# Designing a minibinder for an Asticcacaulis thioesterase domain

The site on this thioesterase domain-containing protein from Asticcacaulis posed a problem of mixed chemistry. Its helices, strands and loops placed greasy side chains close to charged ones, so a binder had to cover hydrocarbon without stranding polar groups that would otherwise be satisfied by water.

Target sequence: MNNRFDGTTFVTTLKVRDSECDAQGVVNNANYLVYMEYARHEFMEAQGVTFADLVRDQVFLMVSHMEIDFVNSLSGGQVFDVESTVSRKGAKAIFAQRIVRVSDKAVCIRAQVEVISKINGKLTRGEFFDRFMPK

Starting binder, a 78-residue design with three helices: SSSDNDTDEELEEKAARYLEQKSKVYPEVMAMAVKAGDEEQLEFLMRMFKIANVQNGKMTVEEGEKAVQEALAAIRAQ

Folding the sequences together gives this model.
């Protein structure tokens, strides 16, 4: 089981595959975006919202802005956690995400990801995200 | 950082611009998986690519499934 949730922070545990690394043996920066997107979908699925549900209901979740700090590198075979918390700001959900290496707890990535929703082709006020807000 | 008071049009424009930037992410990482011969990782990345592009309105579910199957077939034909 690769996921846990304490009610505030959702954590997905992954392992670096060799194919995700560049010639220097460190994770290619583009792969960090993949890890974070995967974790956001895992979060939604854990909350009862699958990709199939989104398609059926014509819910489109789109990133409108992302800020990323590349703090430390990950290398092949290392295990890491993608930590995700979510909040609301106007029409947006804000996913604050970190990538943390498990062996030494080093922060590798800090990110802020702003997400909007369109339902039936129309931008919403973000009501879809209310289901994910912490209690 | 984004504006706290973006209009709906500005939010949609930002999302469209992010989609253009992101359109290179999955092809880049998939190319790395192909080069390494890591079929399992490529299959994962293709499914994430489909999800991302369907969610962003860039392709239909049917187009996404076709793209996944074509990419896997290309690897297996090597």
């Amino acid at each position: 089981m690769n996921n846990r949730f304490d009610g505030t922070t959702f954590v997905t545990t992954l392992k670096v595959r060799d194919s995700e690394c560049d010639a220097q043996g460190v994770v290619n920066n583009a792969n960090y975006l993949v890890y974070m997107e995967y974790a956001r979908h895992e979060f939604m699925e854990a909350q009862g919202v699958t990709f199939a549900d989104l398609v059926r209901d014509q819910v489109f979740l789109m990133v409108s802005h992302m800020e990323i700090d590349f703090v430390n590198s990950l290398s092949g075979g290392q295990v890491f956690d993608v930590e995700s918390t979510v909040s609301r700001k106007g029409a947006k959900a804000i996913f604050a995400q970190r990538i943390v290496r498990v062996s030494d707890k080093a922060v590798c990535i800090r990110a802020q990801v702003e997400v909007i929703s369109k339902i039936n082709g129309k931008l919403t006020r973000g009501e879809f995200f209310d289901r994910f807000m912490p209690k | 950082s984004s504006s706290d008071n973006d209009t709906d049009e500005e939010l949609e424009e930002k999302a469209a611009r992010y989609l253009e930037q992101k359109s290179k992410v999955y092809p880049e990482v998939m190319a790395m998986a192909v080069k390494a011969g890591d079929e399992e990782q490529l299959e994962f990345l293709m499914r994430m690519f489909k999800i991302a592009n369907v969610q962003n309105g860039k392709m239909t579910v049917e187009e996404g499934e076709k793209a996944v199957q074509e990419a896997l077939a290309a690897i297996r034909a090597q």

Every structure and outcome here was computed, and none was measured at the bench. Each round applied one or more swaps to the parent, the best design up to that point. Residues belong to the binder unless identified as the target's.

## Charged residues along helix 1

Round 1, K22I, scored far below the parent. K22 had formed a salt bridge with target E37, whereas the variant could not be placed reliably. Isoleucine offered a carboxylate nothing to pair with, which probably explained the loss.

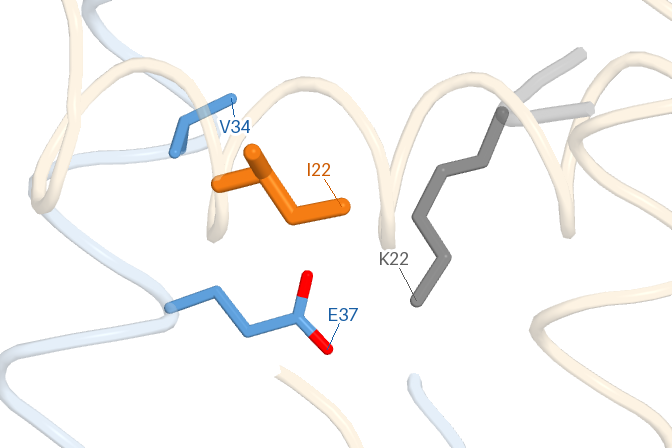
K22I overlaid on the parent's pose near target V34 and E37, with the old side chain gray, the new one orange and target residues blue. In every panel, a dashed line is a polar contact in that particular model; the description keeps to bonds found in a majority of the models.

In round 2, E12L/A52Q sharply decreased predicted affinity. E12 had paired with target K118, while A52, on helix 2, had only grazed target E37. With no dependable model of the new complex, lost charge pairing could not be distinguished from added bulk as the cause.

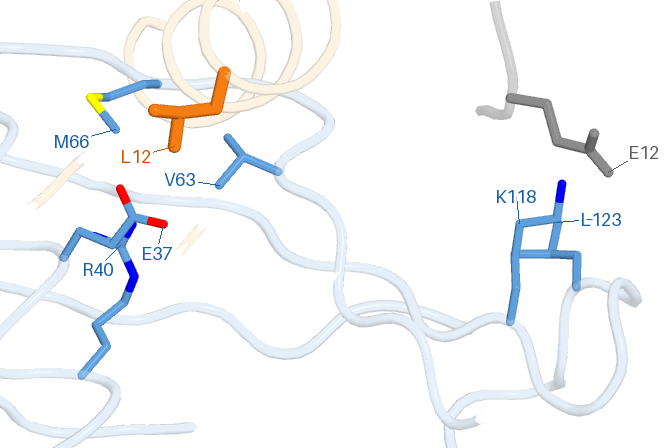
E12L overlaid on the parent's pose, with target K118, L123 and V63.

## The polar patch and the aromatic patch

Round 3, Q41R/K50M, scored above the parent and replaced it. On helix 2, Q41 had hydrogen-bonded to target R17 and E20. Arginine still lay against both, but now formed a salt bridge with target E20 and a hydrogen bond to target N31. Position 50 hardly reached target F51 either way, so arginine seemed the likelier contributor, though the swaps were not separated.

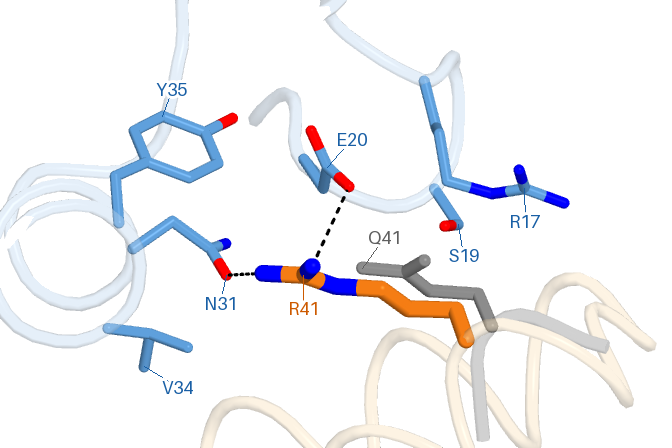
Q41R among target R17, E20 and N31.

Predicted affinity decreased with V29Y/V54F in round 4. Y29, on helix 1, kept valine's contacts with target A30 and N31, reached target V34 and hydrogen-bonded to the target N31 backbone. F54, on helix 2, extended from target F51 to target V55. However, M32 lost target E20 and N28, suggesting that the larger residues had displaced existing contacts.

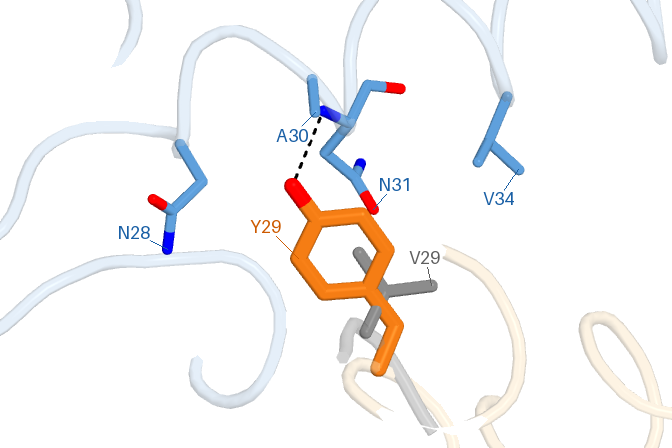
V29Y beside target A30, N31 and V34.

Round 5 tested D8E/M32Q, both on helix 1, and scored below the parent. Glutamate kept aspartate's contact with target L123 but lost the salt bridge to target R125: equal charge did not mean equal geometry. Glutamine merely skimmed the area where methionine had rested against target E20 and N28. Either loss could have mattered.

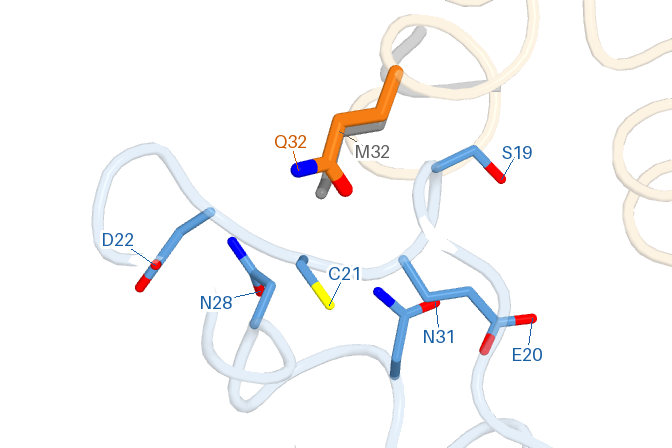
M32Q near target S19, E20 and N28.

With A31S/Q55M, round 6 increased predicted affinity and supplied the next parent. Position 31 made no lasting target contact before or after. On helix 2, Q55 had touched target F60 and hydrogen-bonded to the target V59 backbone; methionine instead settled against target F51 and L54, and M50 also engaged target F51. Flexible nonpolar chains plausibly suited this greasy patch, although an indirect contribution from S31 remained possible.

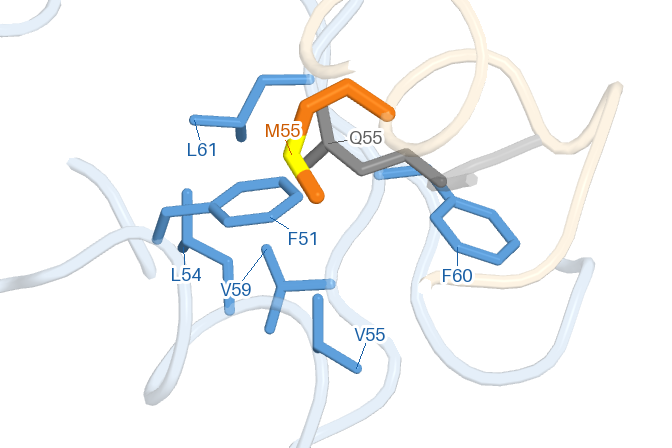
Q55M beside target F51, L54, V59 and F60.

R41Y, in round 7, fell far below the parent's score. Tyrosine lay against target R17 and V34, giving up the salt bridge to target E20 and the hydrogen bond to target N31. This single swap supported the inference that arginine's charge and hydrogen-bond donors were valuable here.

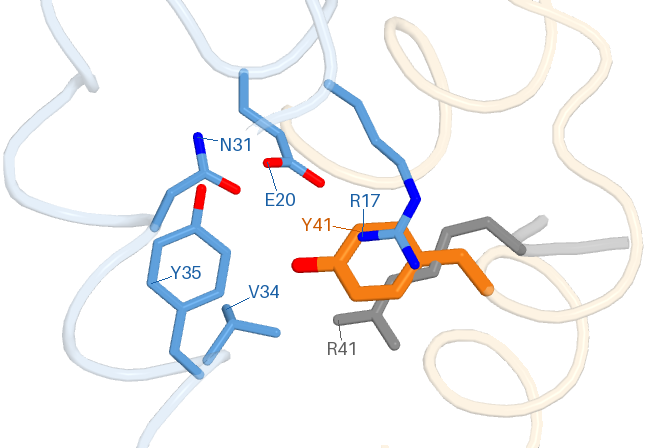
R41Y near target R17, E20 and V34, with the parent overlaid on the new pose.

Round 8, E40K, also brought a large decrease in predicted affinity. E40 had formed a salt bridge with target R17, but lysine only brushed target M1 and Y38. Reversing the charge presumably turned attraction into repulsion. Adjacent positions 40 and 41 thus appeared to need opposite charges.

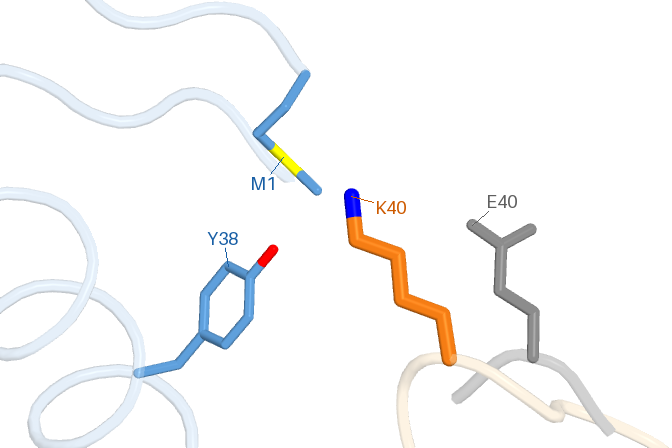
E40K with target M1 and Y38, the parent overlaid on the new pose.

## The nonpolar faces of helices 1 and 2

In round 9, V29A scored above the parent and was carried forward. Valine had contacted target A30 and N31, while alanine scarcely reached the latter. Nearby, V25 gained target L33 and E28 gained target A30. A smaller side chain may have let its neighbors seat better, consistent with the lower score of the Y29 variant.

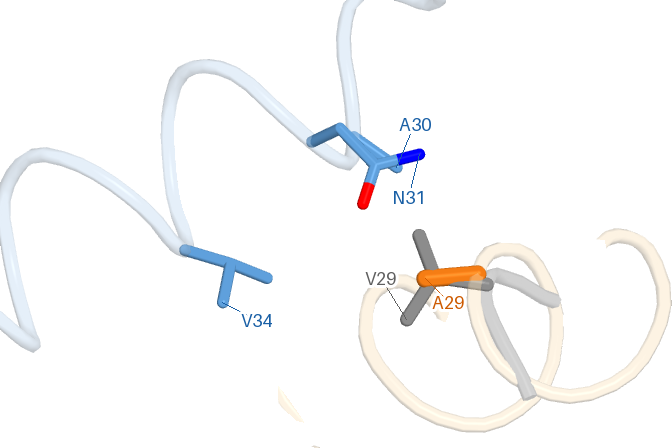
V29A facing target A30, N31 and V34.

Round 10 repeated D8E/M32Q on this parent, and predicted affinity decreased steeply. E8 again lacked the salt bridge to target R125. This time Q32 hydrogen-bonded to target S19 and N31, replacing methionine's contacts with target E20, C21 and N28, while V25 lost target L33. The new bonds apparently could not repay those losses, perhaps because they largely replaced bonds to water.

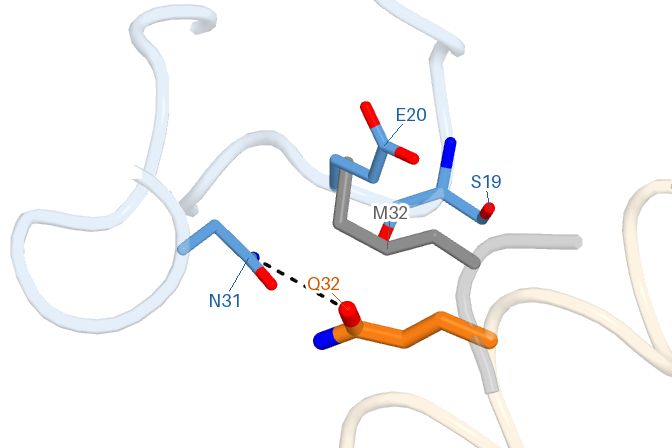
M32Q near target S19, E20 and N31, with the parent overlaid on the new pose.

M50T/M55Q scored far below the parent in round 11. Threonine lost methionine's contact with target F51. Q55 hydrogen-bonded to the backbone of target V59 and L61, but surrendered contacts with target F51, L54 and F60. Together, the swaps suggested that covering this patch mattered more than bonding to its edge.

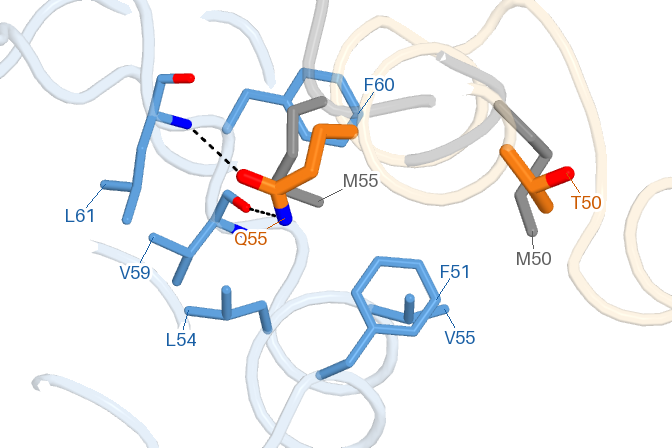
M50T/M55Q around target F51, L54, V59 and L61.

Round 12, A15M/Y26K, greatly decreased predicted affinity. On helix 1, A15 had sat against target M62, and Y26 had contacted target V34 and E37, hydrogen-bonding to the latter. The variant had no trustworthy placement. Crowding at position 15 and loss of the ring at 26 were both plausible causes.

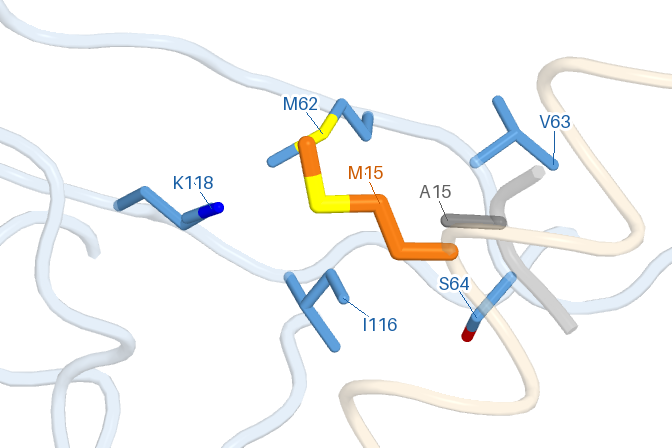
A15M overlaid on the parent's pose near target M62, S64 and I116.

## The N-terminal region and the target's strands

Round 13, S2D, scored well below the parent, a large drop. In the N-terminal loop, S2 had lightly touched target K92 and E114; aspartate kept no stable contact, and D6 lost its salt bridge to target K92. Repulsion from target E114 was conceivable, but these modest changes did not fully explain the result.

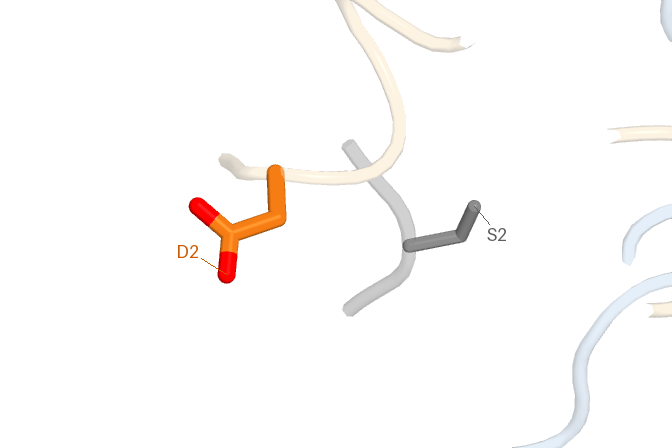
S2D, with the parent overlaid on the new pose and no target residue close enough to draw.

Predicted affinity decreased heavily with S2W/D6N in round 14. Tryptophan leaned on target H65, while neutral N6 retained only a glancing contact with target K92 in place of the salt bridge. The ring apparently did not compensate, and may itself have fitted poorly.

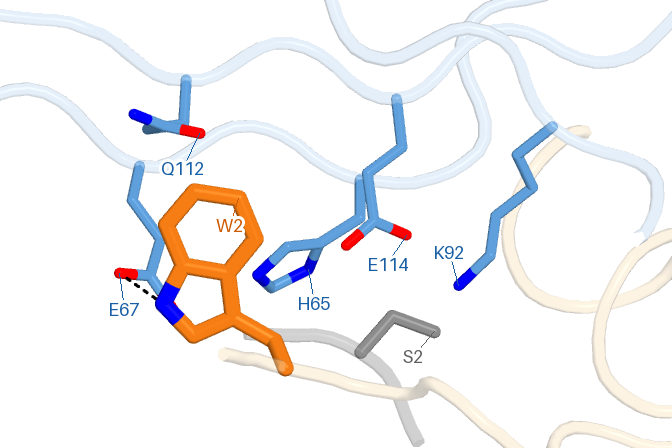
S2W beside target H65, K92 and E114.

In round 15, K14V/Y18F scored far below the parent. Both helix 1 positions kept their partners: target S64 for position 14, and target V63 and M66 for position 18. Elsewhere, the salt bridges from D6 to target K92 and from D8 to target R125 disappeared. Local contacts left the decrease unexplained, although valine's weak helix preference might have contributed.

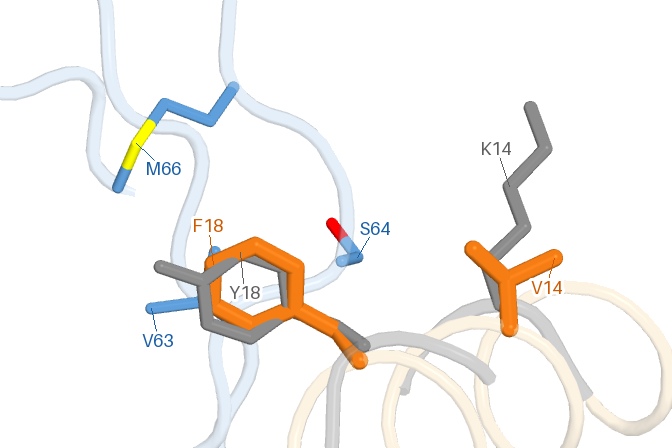
K14V/Y18F against target V63, S64 and M66.

E12L/P27A increased predicted affinity in round 16 and became the parent. Leucine exchanged the salt bridge with target K118 for light contact with target M62, I116, K118 and L123. Position 27 had no persistent target contact either way, but removing proline may have steadied helix 1, where K22 now also lay against target E37. Neither swap was isolated. Leucine's acceptance cast suspicion on A52Q in round 2, though the parent had since changed.

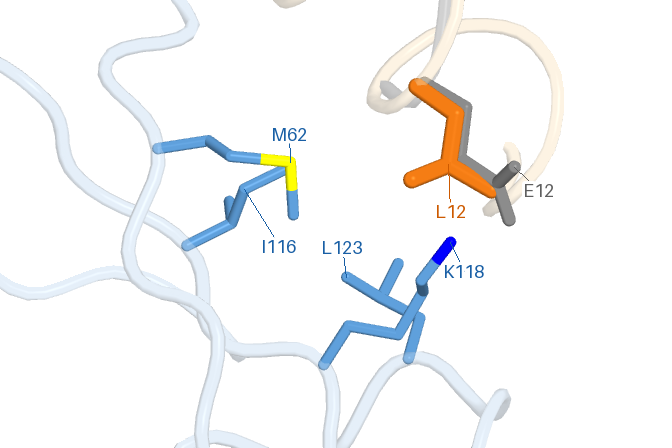
L12, from the E12L swap, among target M62, I116, K118 and L123.

Round 17, S1D, scored about level with the parent, which was retained. The backbone of S1 had hydrogen-bonded to target E67, and aspartate made no regular contact. That bond at the chain's tip therefore seemed dispensable.

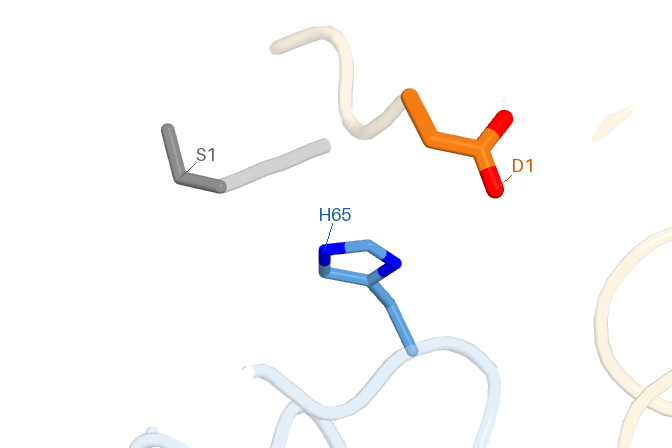
S1D near target H65, with the parent overlaid on the new pose.

Round 18, A15F/A52Q, produced a large decrease in predicted affinity. Phenylalanine added target V63 to alanine's contact with target M62, while position 52 still only grazed target E37. Meanwhile, D4, D8 and L11 lost their links to target K89, R125 and L123, respectively. The ring may have pried helix 1 away, but A52Q, present in another low-scoring pair, could not be cleared.

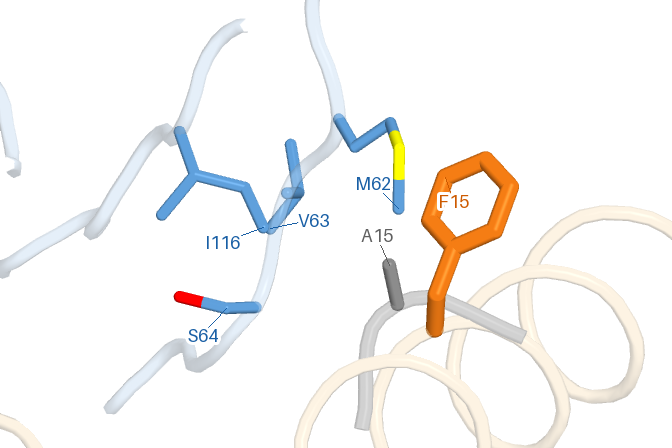
A15F beside target M62, V63 and S64.

## What the site asked of a binder

The best design came from round 16 and combined E12L, P27A, V29A, A31S, Q41R, K50M and Q55M. It scored far above the start, with a confidently predicted interface.

Final binder: SSSDNDTDEELLEKAARYLEQKSKVYAEAMSMAVKAGDEERLEFLMRMFMIANVMNGKMTVEEGEKAVQEALAAIRAQ

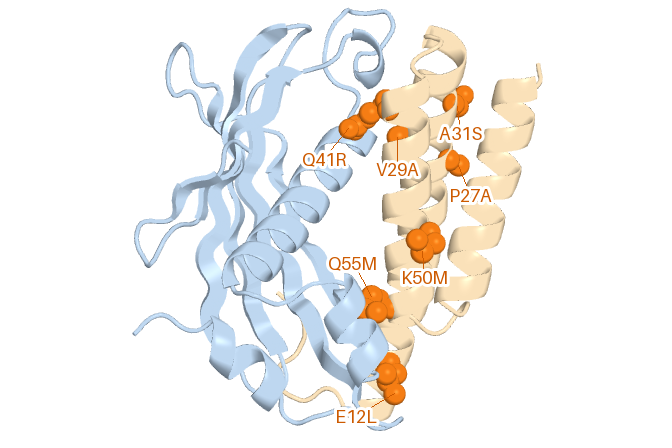
The final complex, with the target pale blue, the binder pale orange and side chains changed from the start shown as orange spheres.

The predictions favored matched charges, most clearly K22 for target E37, E40 for target R17 and R41 for target E20. Paired swaps gave weaker support to aspartate at position 8 for target R125.

They also favored nonpolar cover: M50 and M55, alongside I51 and V54, around target F51, and M32 over target E20, C21 and N28. Y18, Y26, F44, L45 and M48 spanned the middle of the modelled site, though none was tested alone. Alanine was preferred at position 29, and variants with larger residues at 15 or 52 scored poorly.

The changes to avoid, according to these predictions, were removing or reversing the key charges, replacing serine at position 2, trading the methionines for polar side chains, and adding bulk that gained a local contact at the expense of others.